User: The target is phosphoglycerate mutase from Pseudomonas.
Target sequence: MPIRLSFICHARTEAQRLGRFALDEPADPKGLLQAQEMAAALKKPVRILCAPETRTLQTAQALGEDIEIVPALEDYDVGDWRGLRLCDLQESIPQVLADWTSDPGSAPHGGESVEALCLRVGAWLDEFREEGHFAVVTHPFVIRAAIVHALAASTASFNLIDVEPLARVELRFNERWRLRV
Starting sequence of the binder, a 75-residue minibinder: GRLLRGEIRGMTLQELYKHFFQRFDRILELLDSGRADEISPELIEEFFAYAAALRSDPVFSVFREHFRDLVRRIQ

Computed backbone of the complex, before any changes:
């Protein structure tokens, strides 16, 4: 059963511009224009699986019309750190922040650990059984988790993966998930 | 004057982040207010020097793509 998932990171947001953790916020209009240009370069309609947030839905709508919302693709839950700038956290709780990056099982913000995120995304990937080619519009942290899962990598690899706005990451399933670069 | 590298070598991580973010915010402010011509080569050089000093720190890598967005705007 051939499955092809083209993961697409949502268009740029104010959070990415300011170096803060995301809020429920829209994508930048210039970024959405870039998403429309990407869609125009694709020559055939694609089925879109989309994370539930505003920024991912706007990006998906710029790419096409055949959209299904998938709650399992929702952003990494950073709890009390939502909307906070990295600079403010590094100034106020530098050791807590350092401990968080070195321990994938920790959740000092009260949300999800990196391990929990990887388990959630990995479970969705392993349960997905629809043949065909899908675009999967989601978040940088979710795409990192998908890559970690597909490679059977250590969760320590999570912060080694940089995912830019509108980046495309292809996973193909044939008996197991494989990353296609 | 003093070599910037010598100054950086004596700094704690907290001091490095403070200096990095001061320059990040200054550049961002100038770009957002339409004052890109006030971004001096020295300010850019200092920004990259602090970024280089922080590049292997795991906390810095969490938002590496965000910092690269600012870099693209000043090139």
């Amino acid at each position: 059963m051939p499955i092809r998932l083209s993961f697409i990171c949502h268009a740029r947001t104010e959070a990415q511009r300011l170096g803060r953790f995301a809020l429920d916020e829209p994508a930048d209009p210039k970024g959405l224009l870039q998403a429309q240009e990407m869609a125009a370069a694709l020559k055939k309609p694609v089925r879109i699986l989309c994370a539930p947030e505003t920024r991912t839905l706007q990006t998906a709508q710029a790419l096409g019309e055949d959209i299904e919302i998938v709650p399992a693709l929702e952003d990494y839950d950073v709890g009390d750190w939502r909307g906070l700038r990295l600079c403010d956290l590094q100034e106020s709780i530098p050791q807590v922040l350092a401990d968080w990056t070195s321990d994938p099982g920790s959740a000092p913000h009260g949300g999800e650990s990196v391990e929990a995120l990887c388990l959630r995304v990995g479970a969705w990937l392993d349960e997905f059984r629809e043949e065909g080619h899908f675009a999967v519009v989601t978040h940088p942290f979710v795409i990192r988790a998908a890559i970690v899962h597909a490679l059977a990598a250590s969760t320590a690899s999570f912060n080694l993966i940089d995912v830019e706005p509108l980046a495309r990451v292809e996973l193909r399933f044939n008996e197991r998930w494989r990353l296609r670069v | 004057g003093r070599l910037l590298r010598g100054e950086i070598r004596g700094m704690t991580l907290q001091e490095l982040y403070k200096h990095f973010f001061q320059r990040f915010d200054r550049i961002l402010e100038l770009l957002d207010s339409g004052r890109a011509d006030e971004i001096s080569p020295e300010l850019i050089e200092e920004f990259f020097a602090y970024a280089a000093a922080l590049r292997s720190d795991p906390v810095f890598s969490v938002f590496r793509e965000h910092f690269r967005d600012l870099v693209r705007r000043i090139q």
The structures and the verdicts on binding are all computed; none of it has been measured. Take the starting design as the parent, meaning the best design so far. The first variant carries two edits on the binder's fourth helix, S61N and F63W. How does it compare?

Expert: In the parent, S61 hydrogen-bonds to the backbone of the target's N159, and F63 packs on the target's G19, R20, F21 and L86. The variant is about as likely to bind, by the model, so the parent stays as it is. N61 still packs on the target's N159 but loses the hydrogen bond. W63 keeps L86, adds C87 and leaves the loop around G19. One large aromatic replaces another here, which may be why little changes overall.

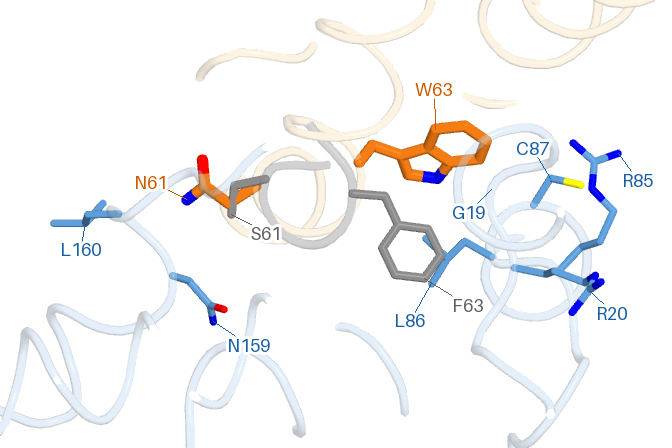
Close-up of S61N and F63W, with the old side chains gray, the new ones orange and the target's residues, including L86, C87 and N159, blue. Each close-up shows one of several predicted models, with close polar atoms joined by dashes; a bond that most other predictions lack is treated as absent in the text.

User: Next is a single edit on the binder's second helix, F21L. What was F21 doing?

Expert: It packs on two neighbors in a target helix, L86 and C87. With leucine there, the variant is much less likely to bind, by the model. L21 still reaches C87 but no longer L86. Since nothing else was edited, the drop belongs to this change. Leucine is smaller and has no aromatic ring, so it probably covers less of this patch.

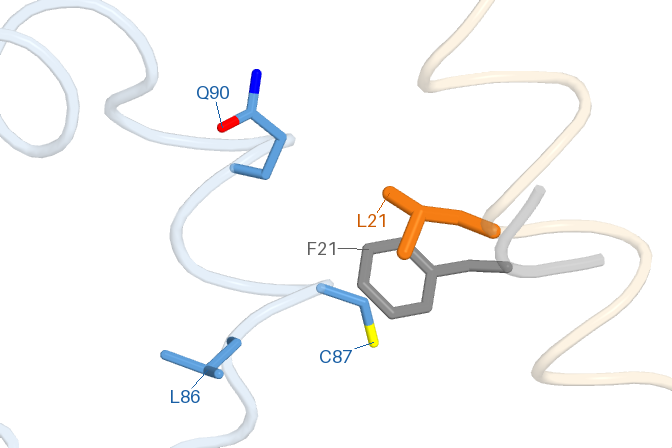
Close-up of F21L beside the target's L86, C87 and Q90.

User: Back on the fourth helix, what about S61I together with F63Y?

Expert: The parent still has S61 bonded to the backbone of the target's N159 and F63 spread over the target's G19, R20, F21 and L86. This pair is expected to hurt badly. I61 packs on N159 without a hydrogen bond. Y63 gains a hydrogen bond to the backbone of L86 and packs on that residue, but gives up the G19 to F21 loop. A purely nonpolar side chain against the polar N159 may be part of the trouble, though the two edits can't be separated.

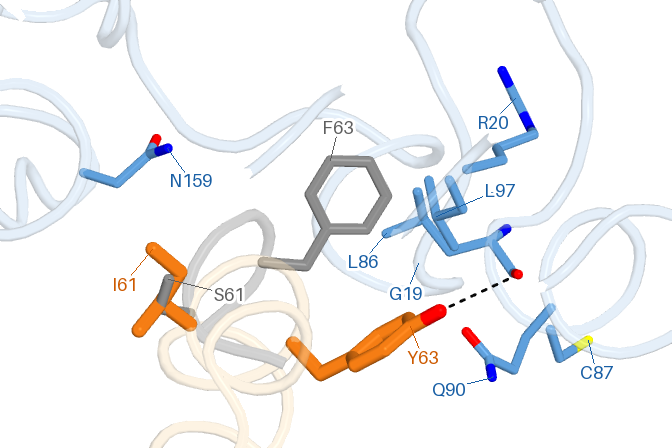
Close-up of S61I and F63Y near the target's G19, L86 and N159.

User: And F21M with D69E?

Expert: F21 packs on the target's L86 and C87, while D69, on the fourth helix, forms a salt bridge with the target's R12 and packs on it. The variant is less likely to bind, by the model. E69 has the same charge and keeps both contacts with R12. M21 holds on to C87 only. That makes the lost L86 contact the likelier cause, but this variant can't prove it.

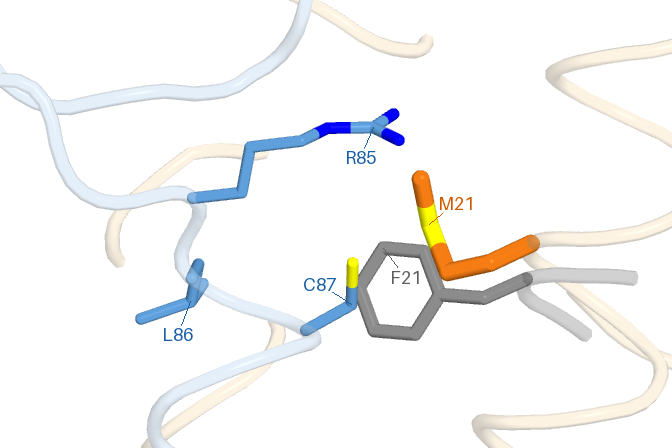
Close-up of F21M beside the target's R85, L86 and C87.

User: The next variant has one edit, Y17N, on the second helix. What did Y17 touch?

Expert: Y17 packs on the target's Q90, one helical turn along from L86 and C87. The edit is expected to hurt. N17 still packs on Q90, so the contact survives in name, but asparagine is much smaller than tyrosine and has no ring. It probably covers less of Q90. P58 on the binder's fourth helix also loses its packing on the target's T101.

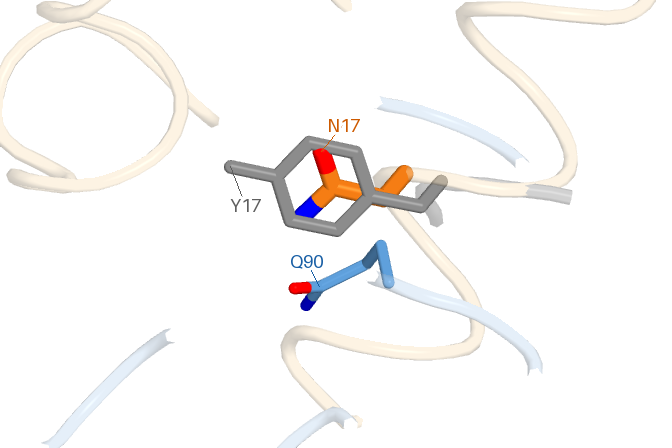
Close-up of Y17N beside the target's Q90.

User: What happens with F21Y and E65N together?

Expert: F21 has its usual place on the target's L86 and C87. E65, on the fourth helix, forms a salt bridge with the target's R144 and packs on V163 and E164, although it also sits near the like charge of D162. The variant is less likely to bind, by the model. Y21 keeps only C87. N65 hydrogen-bonds to the backbone of V163 and packs on E164, but, being neutral, it can't replace the salt bridge to R144. Either change could be responsible.

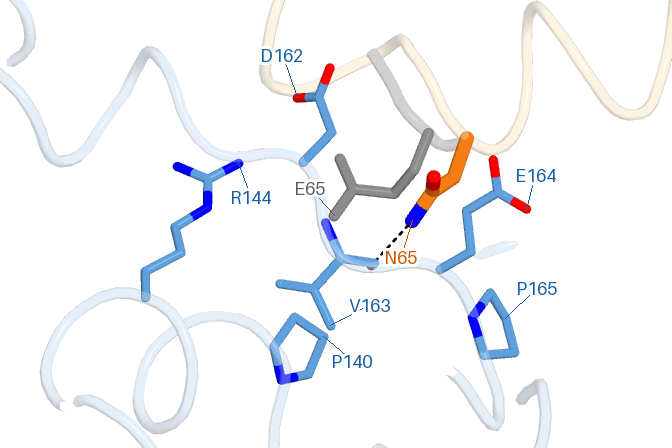
Close-up of E65N near the target's R144, D162, V163 and E164.

User: Now F24Y on the second helix and V62Q on the fourth?

Expert: F24 only grazes the target's R17, L18 and R85, whereas V62 packs on the target's W100. Together the edits are expected to hurt. Y24 picks up a hydrogen bond to the backbone of R17, but Q62 leaves W100 and rests on F141 instead. Elsewhere, the binder's S61 loses its bond to N159 and E65 its salt bridge to R144. Polar glutamine is probably a poor match for the nonpolar surface near W100, though F24Y came along with it.

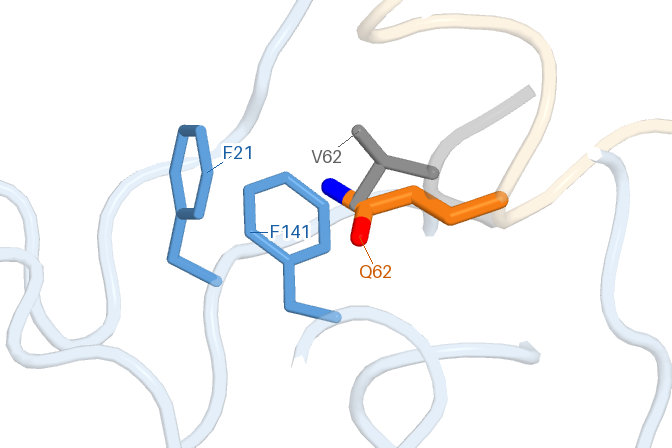
Close-up of V62Q near the target's F21 and F141, with the old binder laid onto the new pose.

User: How about D25N with F63L?

Expert: D25, on the second helix, forms a salt bridge with the target's R85, and F63 packs on the target's G19, R20, F21 and L86. The variant is much less likely to bind, by the model. Neither N25 nor L63 can be placed reliably against the target, so there are no new contacts to read. One edit removes a charge and the other an aromatic ring; either loss, or both, may matter.

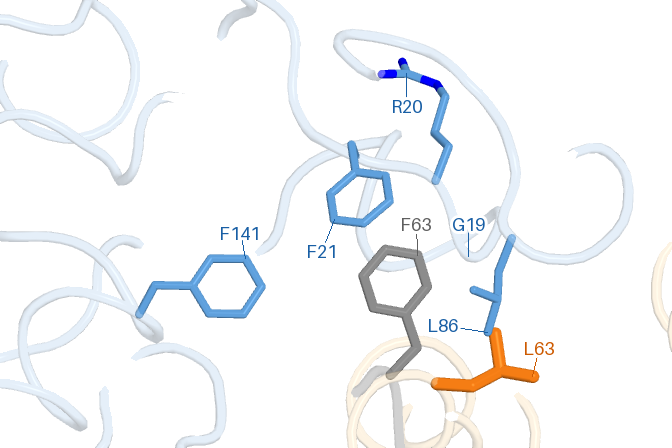
Close-up of F63L near the target's G19, F21, L86 and F141, with the variant laid onto the earlier design's pose.

User: The next variant changes position 62 alone, with V62L. How does it do?

Expert: V62 packs on the target's W100. This edit is expected to help, and the variant becomes the new parent. L62 packs on W100, L86, L97 and T101, a much broader footprint. Leucine is a little longer than valine and just as nonpolar, so it likely fills this greasy surface better. The binder's F21 shifts too, now packing on C87 and Q90 rather than L86.

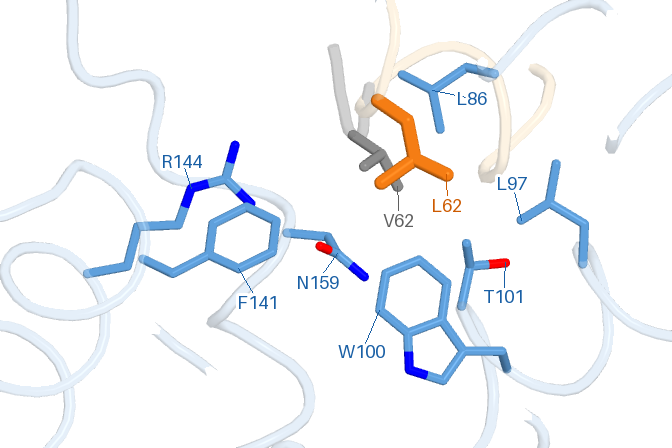
Close-up of V62L among the target's L86, L97, W100 and T101.

User: With L62 now in the parent, what do P58L and R68M do?

Expert: Both are on the fourth helix. P58 just brushes the target's T101, while R68 forms salt bridges with the target's D162 and E164. The variant is much less likely to bind, by the model. L58 actually packs more firmly on T101, but M68 has no lasting contact with the target. Methionine has no charge to offer two acidic residues, which is the likelier reason, though the edits weren't tried apart.

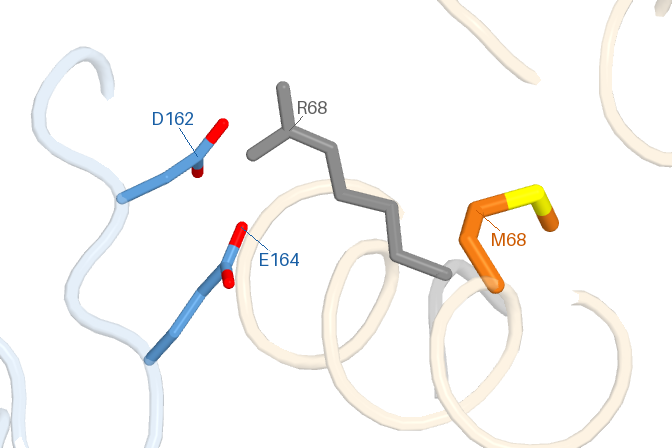
Close-up of R68M facing the target's D162 and E164.

User: And L28Y on the second helix with H66Q on the fourth?

Expert: L28 merely skims the target's R17 and L18. H66 does more: it hydrogen-bonds to the backbone of the target's Q16 and packs on Q16 and G19. The pair is expected to hurt badly. Y28 still only skims R17, and Q66 keeps G19 but loses Q16. R68 also drops its salt bridge to E164. Glutamine can form hydrogen bonds as well, so the contacts don't fully explain so large a drop.

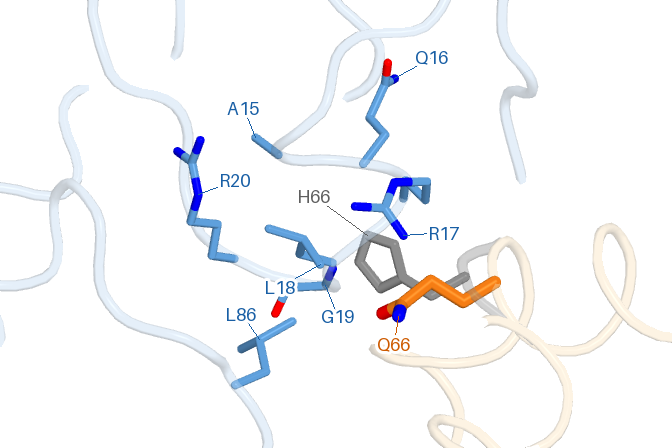
Close-up of H66Q near the target's Q16, L18 and G19.

User: What about L62R and R68N?

Expert: L62 covers the target's L86, L97, W100 and T101, and R68 pairs with the target's D162 and E164. The variant is much less likely to bind, by the model, and neither new side chain has a dependable position. R62 would bring a charge to a largely nonpolar surface, while N68 takes one away from an acidic one. Both are plausible causes, and nothing here separates them.

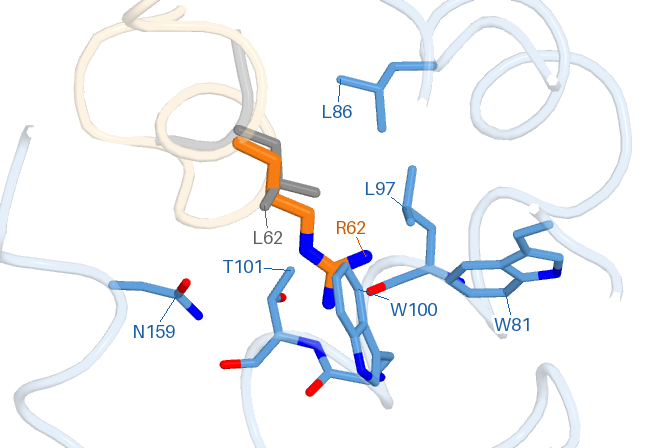
Close-up of L62R near the target's L86, L97, W100 and T101, with the variant laid onto the earlier design's pose.

User: Then Y17H with R72H?

Expert: Y17 packs on the target's Q90, and R72, on the fourth helix, forms a salt bridge with the target's E164. This pair is expected to hurt badly. H17 stays on Q90, but H72 finds no stable partner. Histidine is usually a weaker positive charge than arginine, so the lost salt bridge may contribute, as may the smaller ring at 17.

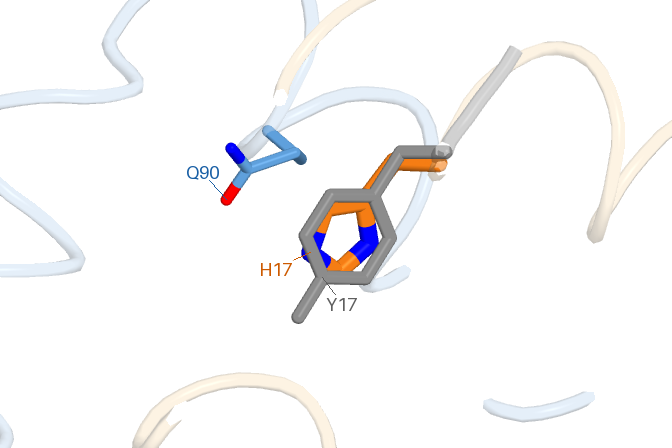
Close-up of Y17H beside the target's Q90.

User: Next come T12D, in a loop, and H66T. What changes?

Expert: T12 has no steady contact with the target. H66 hydrogen-bonds to the backbone of the target's Q16 and packs on Q16 and G19. The variant is more likely to bind, by the model, and becomes the new parent with both edits. Yet D12 touches nothing steadily either, and T66 keeps all of H66's contacts. The binder's F63 moves from C87 to G19. These contacts don't explain the gain or show which edit brings it.

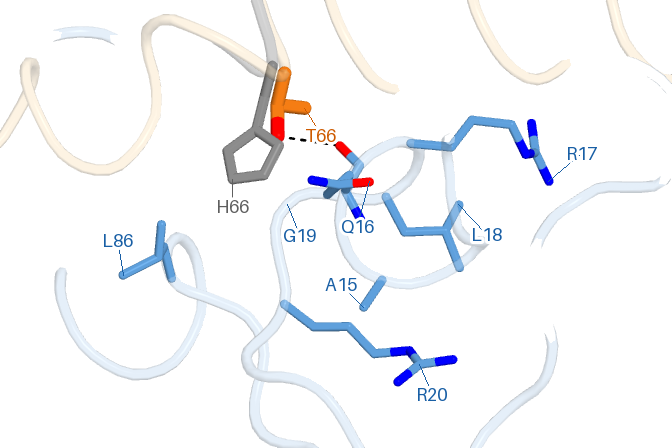
Close-up of H66T near the target's Q16, L18 and G19.

User: On that parent, what do D25Y and V59Y do?

Expert: D25 forms a salt bridge with the target's R85, and V59, on the fourth helix, packs on the target's L97 and A98. Together the edits are expected to help, and both enter the parent. Y25 gives up the salt bridge, hydrogen-bonds to the backbone of L18 and packs on C87. Y59 hydrogen-bonds to the backbone of L86 and packs on L86, Q90, L97, W100 and T101. The larger aromatic side chains probably cover more of the target, but the pair shares the credit.

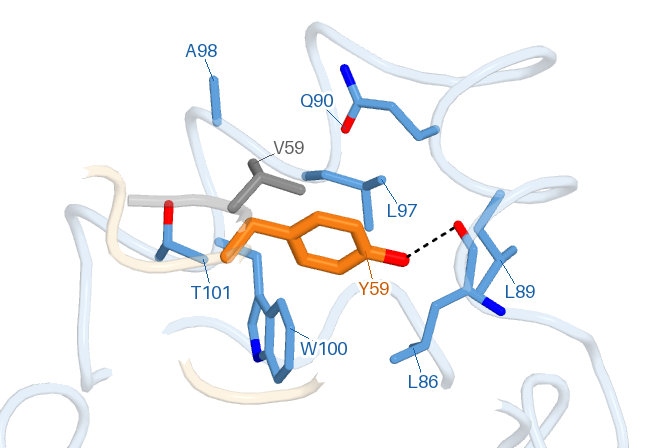
Close-up of V59Y among the target's L86, Q90, L97, W100 and T101.

User: What if position 59 goes back to valine, as Y59V, along with T66H?

Expert: Y59 has the broad contacts just described, and T66 holds the target's Q16 and G19. The variant is less likely to bind, by the model. V59 shrinks back to L97 and A98, while H66 makes the same contacts as T66. P58 also lets go of T101 and N159. The smaller side chain at 59 is the likelier cause, though T66H can't be ruled out.

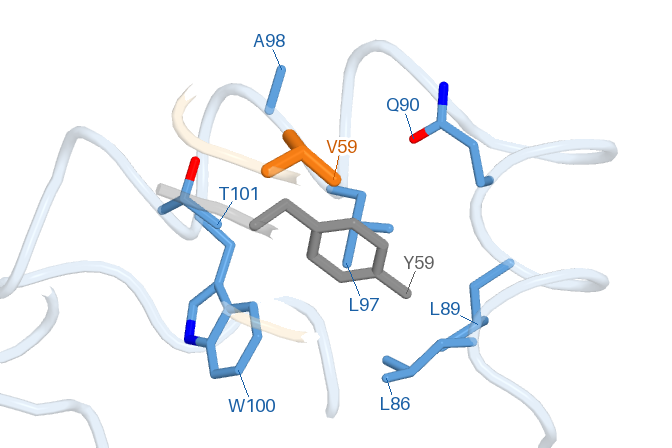
Close-up of Y59V among the target's L86, Q90, L97, A98 and W100.

User: And L13Q with F21M, both on the second helix?

Expert: L13 has no steady contact with the target, and F21 now packs on the target's C87 and Q90. The pair is expected to hurt. Q13 touches nothing steadily either, and M21 keeps C87 but loses Q90. The binder's S61 and F63 also lose some contacts. Methionine lacks phenylalanine's ring, a likely part of the reason, but L13Q may contribute in ways the contacts don't show.

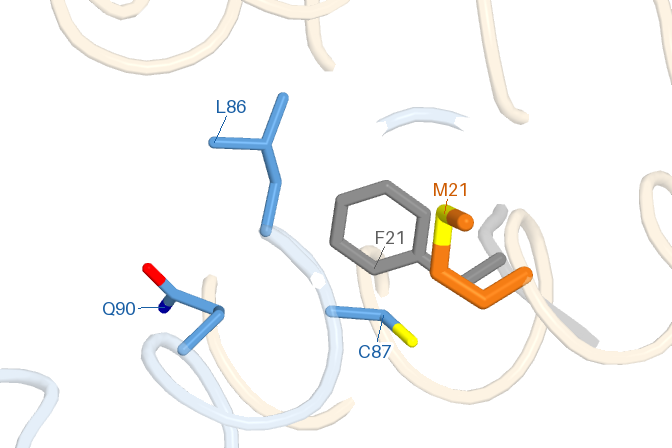
Close-up of F21M beside the target's L86, C87 and Q90.

User: Which design is best overall?

Expert: It is the parent carrying T12D, D25Y, V59Y, V62L and H66T. By the model, it is much more likely to bind than the starting design, and its predicted interface is a confident one.
Final sequence of the binder: GRLLRGEIRGMDLQELYKHFFQRFYRILELLDSGRADEISPELIEEFFAYAAALRSDPYFSLFRETFRDLVRRIQ

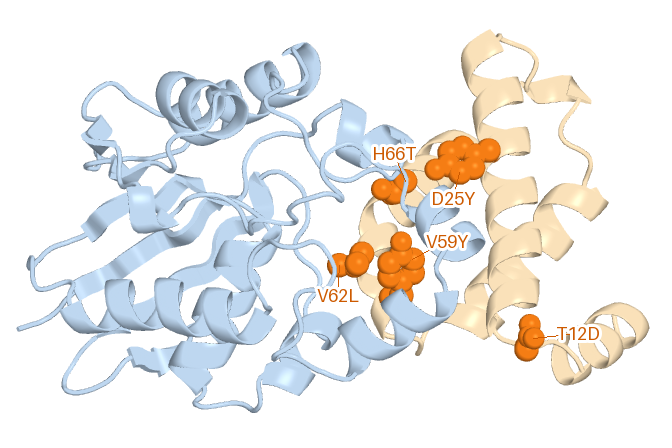
The whole final complex, with the target pale blue, the binder pale orange and the side chains that differ from the start shown as orange spheres.

User: So what does this target want from a binder?

Expert: The predictions favor a nonpolar, aromatic-rich core set against the target's L86, C87, Q90, L97 and W100, with matched charges around it.

On the binder's second helix, position 21 wants phenylalanine: leucine alone fares much worse, and methionine and tyrosine also lose ground, though always alongside other edits. Position 17 favors tyrosine on Q90. Tyrosine at 25 is part of a successful pair.

On the fourth helix, position 62 wants a nonpolar side chain, and leucine beats valine in a clean comparison. Avoid glutamine or arginine there; both appear in weaker variants, if never alone. Position 59 appears to favor tyrosine over valine, since the pair that adds it gains and the pair that removes it loses. Position 63 suits phenylalanine, perhaps tryptophan, while tyrosine and leucine each appear in a much weaker pair. At 61, small polar serine is a sound choice and isoleucine a doubtful one. Threonine works at 66, beside Q16 and G19, but its own share of the gain is unknown.

Around that core, keep positive charge facing the target's acidic D162 and E164. R64 and R68 pair with D162 in the final model, and both variants that neutralize R68 fare much worse, though each carries a second edit. Acidic D32 and D69 answer the target's R17 and R12. Above all, avoid trimming the aromatics at 17 and 21 or placing polar or charged groups against the W100 surface.